Substitutions in a minibinder against Psb28

The target was the photosystem II reaction center Psb28 protein from Gloeobacterales.

Target sequence: MAVAQFLEGINEEITDIRVMASKYDTSRKTALIYIAAPKADLNQVMSFRMRDEEGEITVRDIRSKHLNGKFIGLEISHEMGSDAAWNRFYRFMERMGYA

Starting binder sequence: SNLSPEEAARELERQAGALAGIALGYAKRILDGDFGALSELEEVARRVEQPLLRRKALANAREIRRALTSGDPYLVYFFPNFAKNLNQ

Folding the sequences together gives this model.
């Protein structure tokens, strides 16, 4: 079972995932994970944890997104500097049901 | 065969899930630099029998081809979830 959490015990629902990669250096990728309706208290958000049977991926690059001055969600930027990191994140996506 | 409306909806969801798994595999190959996998994805998309799912699969493949053929040094790939917007 795979879960995504800002705060321990509060499961978040990922709205979409985008992956940005260089066409000329595919070993480096960034996942942009968007959560439109965060369940956690925003004042308590410090990190984003992606957890499954292999363990936990922690990301601290979390930004608020706004459209016309209105808060529309949080975006997590998960940088992956190696094939191993990308393959680990890919397996998490499979376990979350993005397969 | 003729399915009830409820059976047809479940079958469509099953087909969408199966297609999403296939598309995710091609997405991984493309993002890993095997850009030839796009032609395979396009062929898979053309052969999807269910018209709504075929339309979605072809649109996904076109988006990837546009990104790969642009002058932009970066590819931004949206992971498809064919099940979530079946009636939209």
């Amino acid at each position: 079972m795979a879960v995504a959490q800002f705060l321990e015990g509060i499961n978040e629902e990922i709205t979409d995932i985008r992956v940005m990669a260089s066409k000329y250096d595919t070993s480096r990728k960034t996942a942009l994970i968007y959560i439109a309706a965060p369940k956690a208290d925003l004042n308590q958000v410090m990190s984003f944890r992606m957890r499954d049977e292999e363990g936990e991926i922690t990301v601290r690059d979390i930004r608020s997104k706004h459209l016309n001055g209105k808060f529309i969600g949080l975006e997590i930027s998960h940088e992956m500097g190696s094939d191993a990191a990308w393959n680990r994140f890919y397996r998490f996506m499979e376990r979350m049901g993005y397969a | 065969s003729n399915l009830s409306p409820e059976e047809a909806a479940r079958e469509l969801e099953r087909q969408a899930g199966a297609l999403a798994g296939i598309a995710l595999g091609y997405a991984k190959r493309i993002l890993d630099g095997d850009f030839g996998a796009l032609s395979e994805l396009e062929e898979v998309a053309r052969r999807v029998e269910q018209p709504l799912l075929r339309r979605k699969a072809l649109a996904n493949a076109r988006e990837i081809r546009r990104a790969l053929t642009s002058g932009d040094p970066y590819l931004v790939y949206f992971f498809p979830n064919f099940a979530k917007n079946l009636n939209q």

Every structure and binding effect described here was predicted by computation rather than measured.

The first design changed two residues in the binder's strand, tyrosine 74 to valine and tyrosine 77 to valine. Tyr74 had rested against target Met20 and Ser22, while Tyr77 paired its backbone with target Val19. Predicted binding was much stronger, and this design became the incumbent, the best so far and the basis for further substitutions. Val74 only grazed the target, and Val77 kept the backbone hydrogen bond. Valine's preference for strands may have helped, although the two effects were not separated.

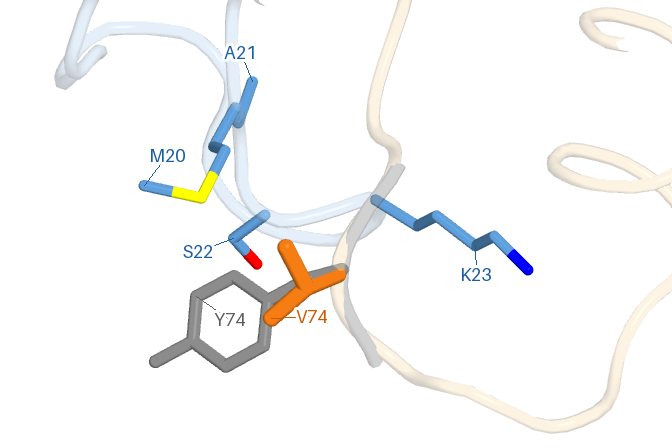
Binder tyrosine 74 to valine near target Met20, Ala21, Ser22 and Lys23, with the old side chain gray, the new one orange and target residues blue. The close-ups each come from a single predicted structure, whose polar contacts are dashed; a bond that most other predictions lack is treated as absent in the text.

The second design combined aspartate 32 to leucine with phenylalanine 79 to asparagine. Asp32, in the binder's first helix, had formed a salt bridge with target Lys29 and a hydrogen bond with Trp86. Phe79, in the loop after the strand, had touched target Ile17, Val19 and Tyr98. Predicted binding was far weaker, and no reliable bound arrangement emerged. Removing both a charge pair and a hydrophobic anchor probably left too little to hold it.

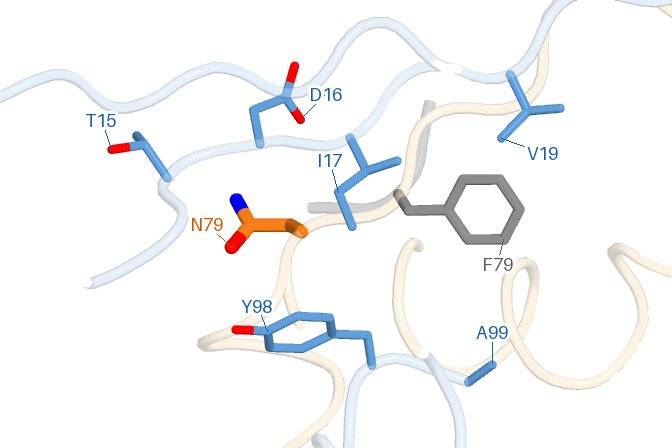
Binder phenylalanine 79 to asparagine, with target residues including Ile17, Val19 and Tyr98.

Next came phenylalanine 78 to proline, at the end of the binder's strand, where the aromatic ring had lain against target Asp16 and Arg18. Stronger predicted binding made this the incumbent. Pro78 still touched target Arg18, which gained a salt bridge with binder Glu63, and binder Phe79 reached target Trp86, though some other contacts lapsed. Proline restricts the backbone and may have steadied the entry into the loop.

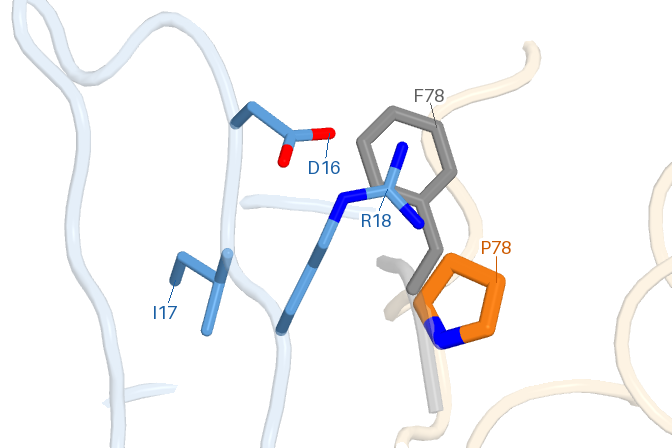
Binder phenylalanine 78 to proline beside target Asp16, Ile17 and Arg18.

Phenylalanine 79 to serine replaced a binder side chain now nestled among target Ile17, Val19, Trp86, Met93 and Tyr98. The result was much weaker predicted binding. Ser79 merely brushed target Thr15 and Asp16, and its backbone no longer paired with Ile17. A small polar residue presumably could not fill this hydrophobic pocket.

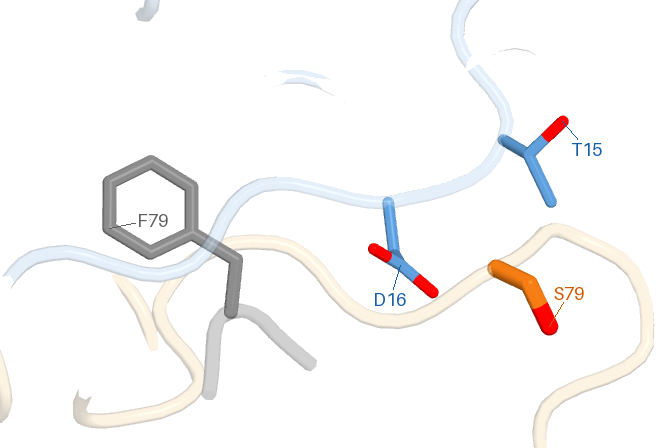
Binder phenylalanine 79 to serine near target Thr15 and Asp16, with the old binder laid onto the new pose.

Farther along the binder's loop, lysine 84 to tyrosine replaced a residue that had formed a salt bridge with target Glu13 and a hydrogen bond to the Ile14 backbone. Predicted binding weakened. Tyr84 found no lasting partner, and binder Lys28 lost its contacts with target Trp86 and Asn87. The bulky ring may have suited this polar site poorly and shifted the wider interface.

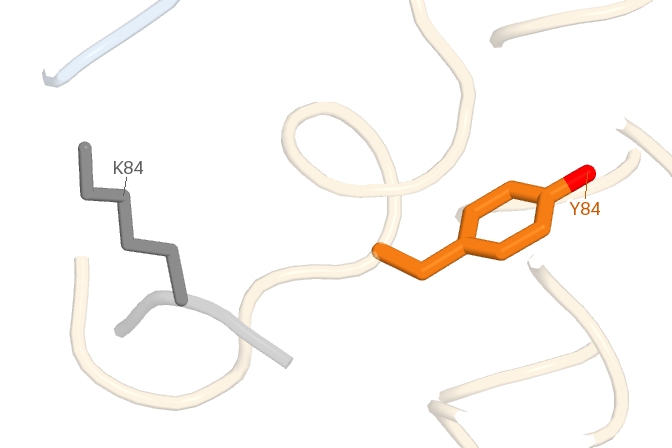
Binder lysine 84 to tyrosine, with the old binder laid onto the new pose.

Phenylalanine 79 to methionine again changed the binder residue in the pocket around target Ile17, Val19 and Met93. Predicted binding was stronger, and the substitution was carried forward. Met79 preserved the backbone bond to target Ile17 and the pocket contacts apart from Trp86. Since no contact was gained, a plausible explanation was that a flexible hydrophobic chain fitted more comfortably than a rigid ring.

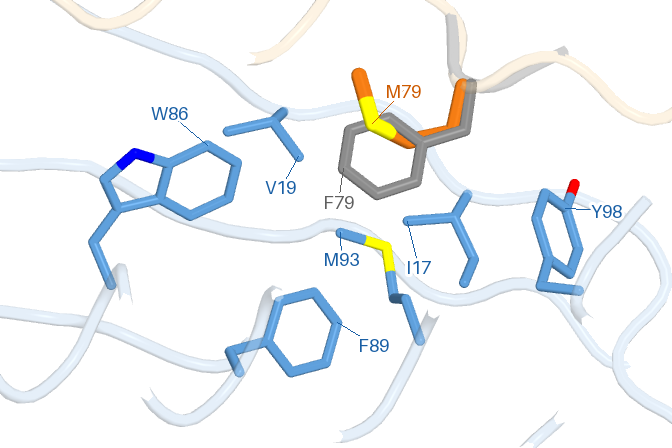
Binder phenylalanine 79 to methionine among target Ile17, Val19, Trp86, Phe89, Met93 and Tyr98.

Phenylalanine 82 to isoleucine altered a binder loop residue that had no persistent contact with the target. This design had weaker predicted binding than the incumbent. The backbones of binder Ile82 and Ala83 gained hydrogen bonds with target Ala99, while binder Leu68 lost its bond to target Lys23 and binder Asn81 left target Tyr98. These mixed changes did not clearly explain the loss.

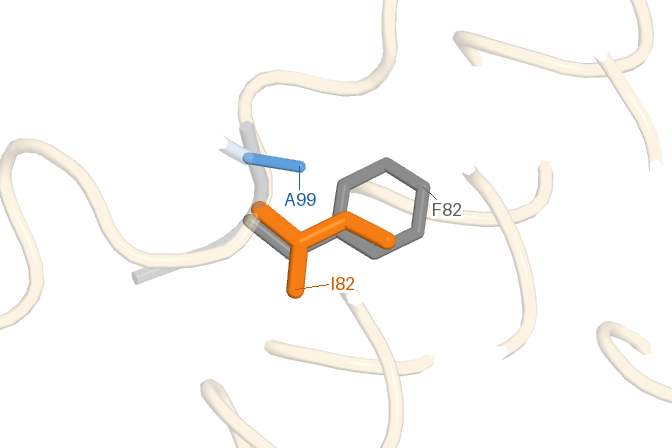
Binder phenylalanine 82 to isoleucine beside target Ala99.

In the middle of the binder's strand, valine 76 to methionine lengthened a side chain lying against target Arg18 and Met20. Predicted binding was essentially unchanged, so the incumbent stayed. Met76 kept both contacts and also reached target Leu32. The extra packing may have been offset by the cost of ordering a longer chain.

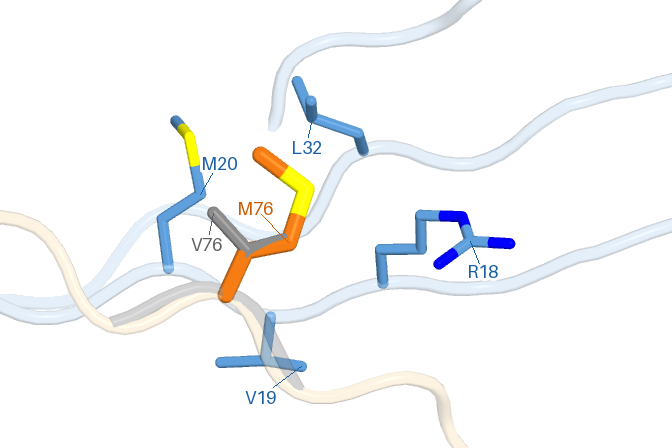
Binder valine 76 to methionine near target Arg18, Val19, Met20 and Leu32.

Another design paired aspartate 32 to glutamate with asparagine 81 to alanine. Binder Asp32 had engaged target Lys29 and Trp86, and binder Asn81 had leaned on target Tyr98. Little changed in predicted binding, and neither substitution was kept. Glu32 lost the salt bridge but both hydrogen-bonded to and packed against target Trp86, while Ala81 still touched target Tyr98. New contacts, including some from binder Lys84, may have balanced the loss.

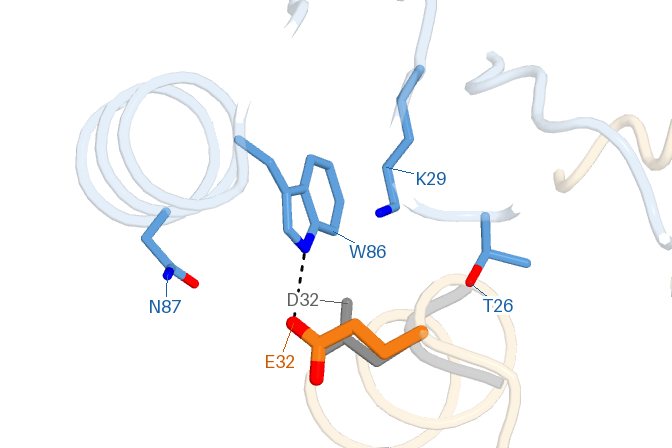
Binder aspartate 32 to glutamate near target Thr26, Lys29, Trp86 and Asn87.

Valine 74 to tryptophan and asparagine 81 to arginine enlarged two binder residues. Val74 had skimmed target Met20, Ala21 and Lys23, and Asn81 had touched target Tyr98. Predicted binding remained about level with the incumbent, which was retained. Trp74 covered target Met20, Ala21 and Ser22, while Arg81 bonded to the backbones of target Ile14 and Thr15 and lay against Tyr98 and Ala99. Surface hydrogen bonds compete with water, which might partly explain why the added contacts brought no benefit.

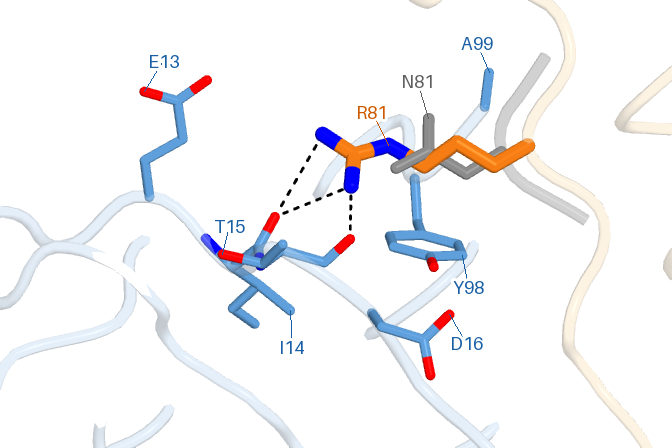
Binder asparagine 81 to arginine, with target residues including Ile14, Thr15, Tyr98 and Ala99.

Lysine 28 to isoleucine was then combined with lysine 84 to asparagine. From the binder's first helix, Lys28 had stretched across target Trp86 and Tyr90 and hydrogen-bonded to Asn87, while binder Lys84 had paired with target Glu13. The pair weakened predicted binding. Ile28 retained only target Tyr90, Asn84 scarcely reached target Thr15, and binder Asp32 lost its bond to target Trp86. Losing lysine's reach and charged tip could have mattered at either site.

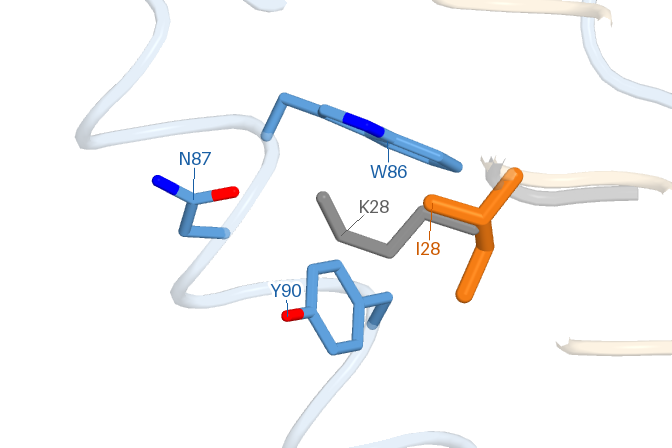
Binder lysine 28 to isoleucine beside target Trp86, Asn87 and Tyr90.

The following design carried phenylalanine 35 to glutamine, in the binder's second helix, and valine 74 to tyrosine. Both old residues had made only glancing contacts around target Lys23. There was no appreciable change in predicted binding, and the incumbent stood. Gln35 had no stable partner, and Tyr74 regained target Met20 and Ser22. This tolerance of the original tyrosine suggested, without isolating it, that position 77 had mattered more in the first design.

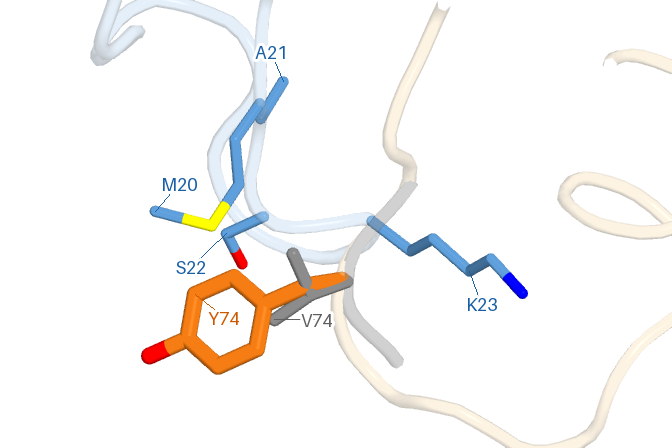
Binder valine 74 to tyrosine near target Met20, Ala21, Ser22 and Lys23.

Valine 76 to histidine put a polar ring where the binder's strand had met target Arg18 and Met20. Predicted binding held roughly steady, and valine was kept. His76 touched only target Met20, and binder Ser70 lost a hydrogen bond to target Lys23. Together with the methionine variant, this implied that position 76 did not need a precise fit.

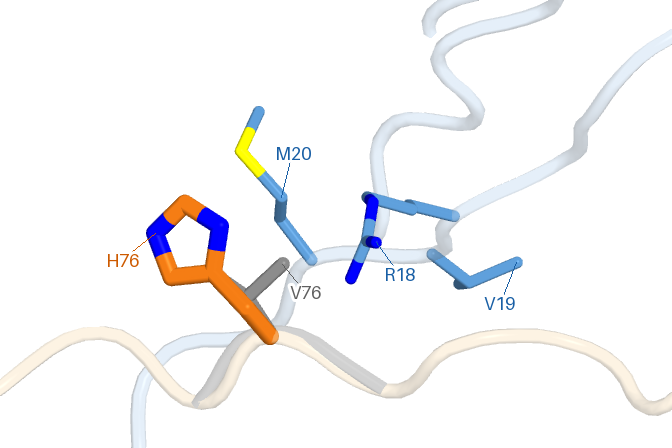
Binder valine 76 to histidine beside target Arg18, Val19 and Met20.

Methionine 79 to leucine came together with phenylalanine 82 to isoleucine. Binder Met79 had occupied the pocket of target Ile17, Val19, Met93 and Tyr98, whereas binder Phe82 had no regular partner. Predicted binding came out weaker. Leu79 reproduced the methionine's contacts, and Ile82 just brushed target Ala99. Because the substitution at 82 had been unfavorable alone, it could have accounted for the loss, leaving leucine's own effect unresolved.

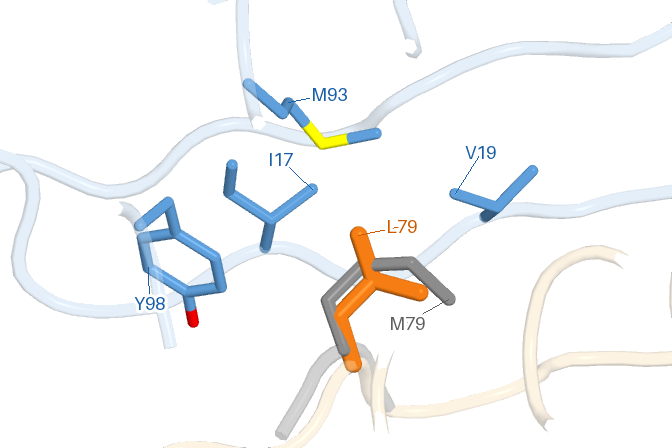
Binder methionine 79 to leucine among target Ile17, Val19, Met93 and Tyr98.

Leucine 31 to arginine and proline 73 to valine were tried next. Leu31, in the binder's first helix, had sat against target Val19 and Trp86. Pro73, just before the strand, had shared a backbone bond with target Lys23 and touched Tyr24. Predicted binding was far weaker, and the binder could not be placed with confidence. Forcing a charge onto a hydrophobic patch was a likely cause, although losing the proline may have contributed.

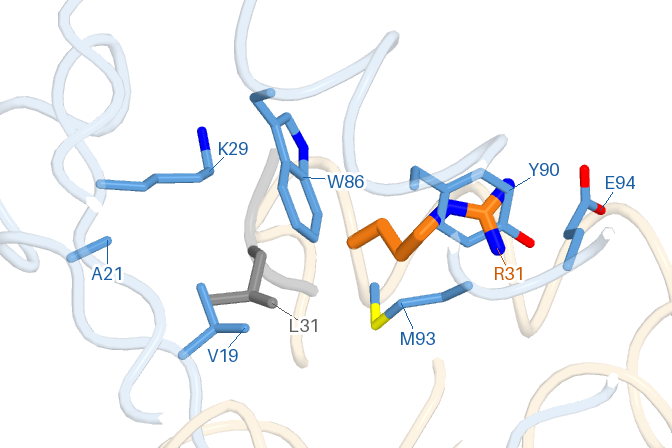
Binder leucine 31 to arginine, laid onto the earlier design's pose, with target residues including Val19, Trp86 and Tyr90.

Aspartate 32 to proline was paired with alanine 83 to glutamine. Binder Asp32 had held target Lys29 and Trp86, while Ala83, in the binder's last loop, had made no consistent contact. Binding was predicted to be much weaker, with no dependable model of the complex. Proline could not supply aspartate's polar interactions and may have distorted the helix, but its effect was not separated from that of the glutamine.

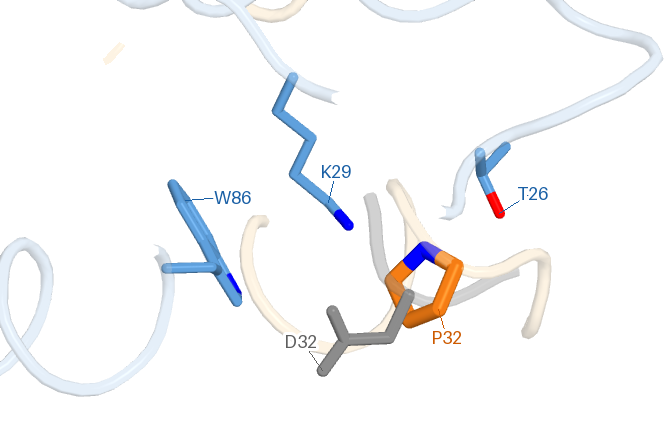
Binder aspartate 32 to proline near target Thr26, Lys29 and Trp86.

Glycine 17 to arginine and alanine 67 to serine changed the binder's first and third helices. Gly17 had hardly reached target Ala99, and the Ala67 backbone had bonded to target Lys23. Predicted binding strengthened, and this design became the incumbent. Arg17 hydrogen-bonded to the backbone of target Gly97, and Ser67 kept the existing bond. Binder Ala83 and Lys84 gained bonds to the backbones of target Ala99 and Ile14, respectively. A better grip on the target's tail may have helped, though neither substitution was tested alone.

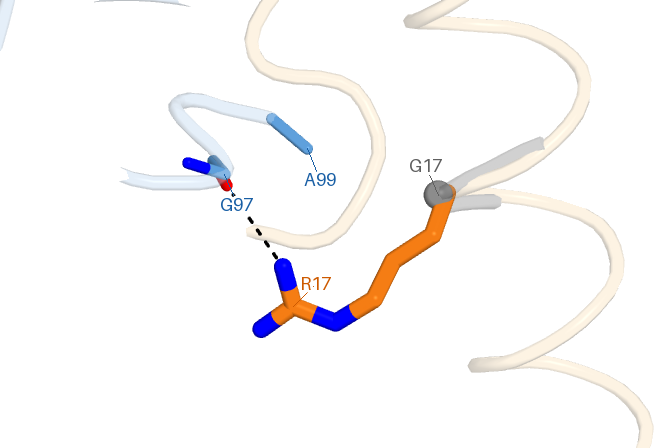
Binder glycine 17 to arginine beside target Gly97 and Ala99.

Aspartate 72 to glycine and leucine 75 to alanine trimmed side chains around the start of the binder's strand. The Asp72 backbone had bonded to target Lys23, and Leu75 had paired with target Ala21 while touching Lys23. Weaker predicted binding followed. The local contacts survived, but losses elsewhere included the salt bridge between binder Asp32 and target Lys29. The smaller residues may have loosened this segment and shifted the binder.

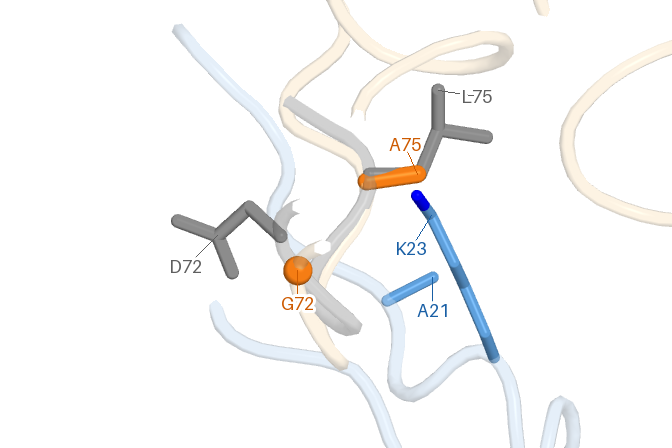
Binder leucine 75 to alanine and aspartate 72 to glycine near target Ala21 and Lys23.

Proline 73 to aspartate was combined with lysine 84 to leucine. Binder Pro73 had contacted target Lys23 and Tyr24, and binder Lys84 had engaged target Glu13, Ile14, Thr15 and Tyr98. Predicted binding was about the same, leaving the incumbent in place. Asp73 preserved the proline's contacts, whereas Leu84 only grazed target Thr15 and Ala99. The salt bridge to target Glu13 was apparently dispensable here, unless Asp73 compensated in a way the contacts did not reveal.

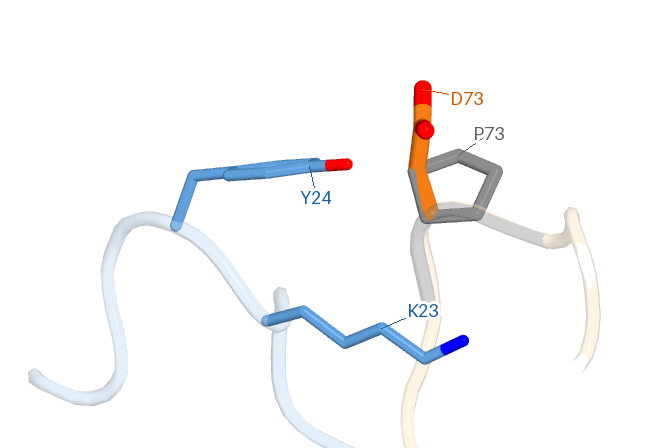
Binder proline 73 to aspartate beside target Lys23 and Tyr24.

The best design overall carried glycine 17 to arginine, alanine 67 to serine, tyrosine 74 to valine, tyrosine 77 to valine, phenylalanine 78 to proline and phenylalanine 79 to methionine. Its predicted binding was much stronger than that of the start, and its interface was modelled with confidence.

Final binder sequence: SNLSPEEAARELERQARALAGIALGYAKRILDGDFGALSELEEVARRVEQPLLRRKALANAREIRRSLTSGDPVLVVPMPNFAKNLNQ

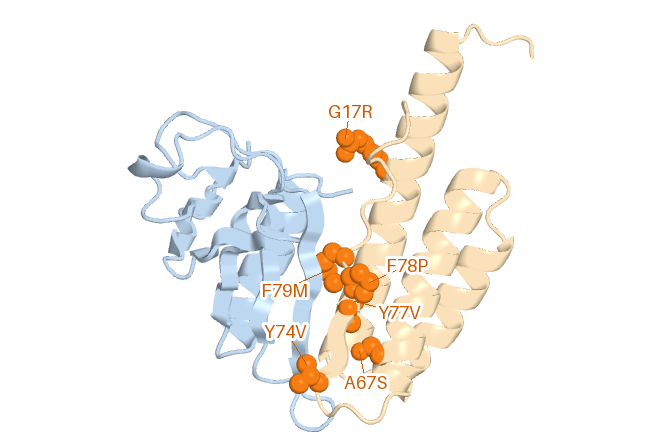
The final complex, with the target pale blue, the binder pale orange and side chains that differ from the start as orange spheres.

The predictions favored a binder whose backbone at positions 73, 75, 77 and 79 paired with target Lys23, Ala21, Val19 and Ile17. Along that stretch they preferred valines at 74 and 77, introduced together, proline at 78 and a sizeable hydrophobic residue at 79, with methionine ahead of phenylalanine. Binder positions 74, 76 and 81 tolerated varied side chains, and extra bulk there brought no evident gain.

In the binder's first helix, the favored arrangement placed hydrophobic Leu31 against target Val19 and Trp86, a long lysine at 28 across target Trp86 and Tyr90, and an acidic residue at 32 beside target Trp86. Binder Arg17, introduced with Ser67, reached the target's tail. The predictions disfavored serine at 79, isoleucine at 82 and tyrosine at 84. On the less direct evidence of paired substitutions, they also argued against arginine at 31, leucine or proline at 32, asparagine at 79, replacing the lysines at both 28 and 84, and trimming 72 and 75 together.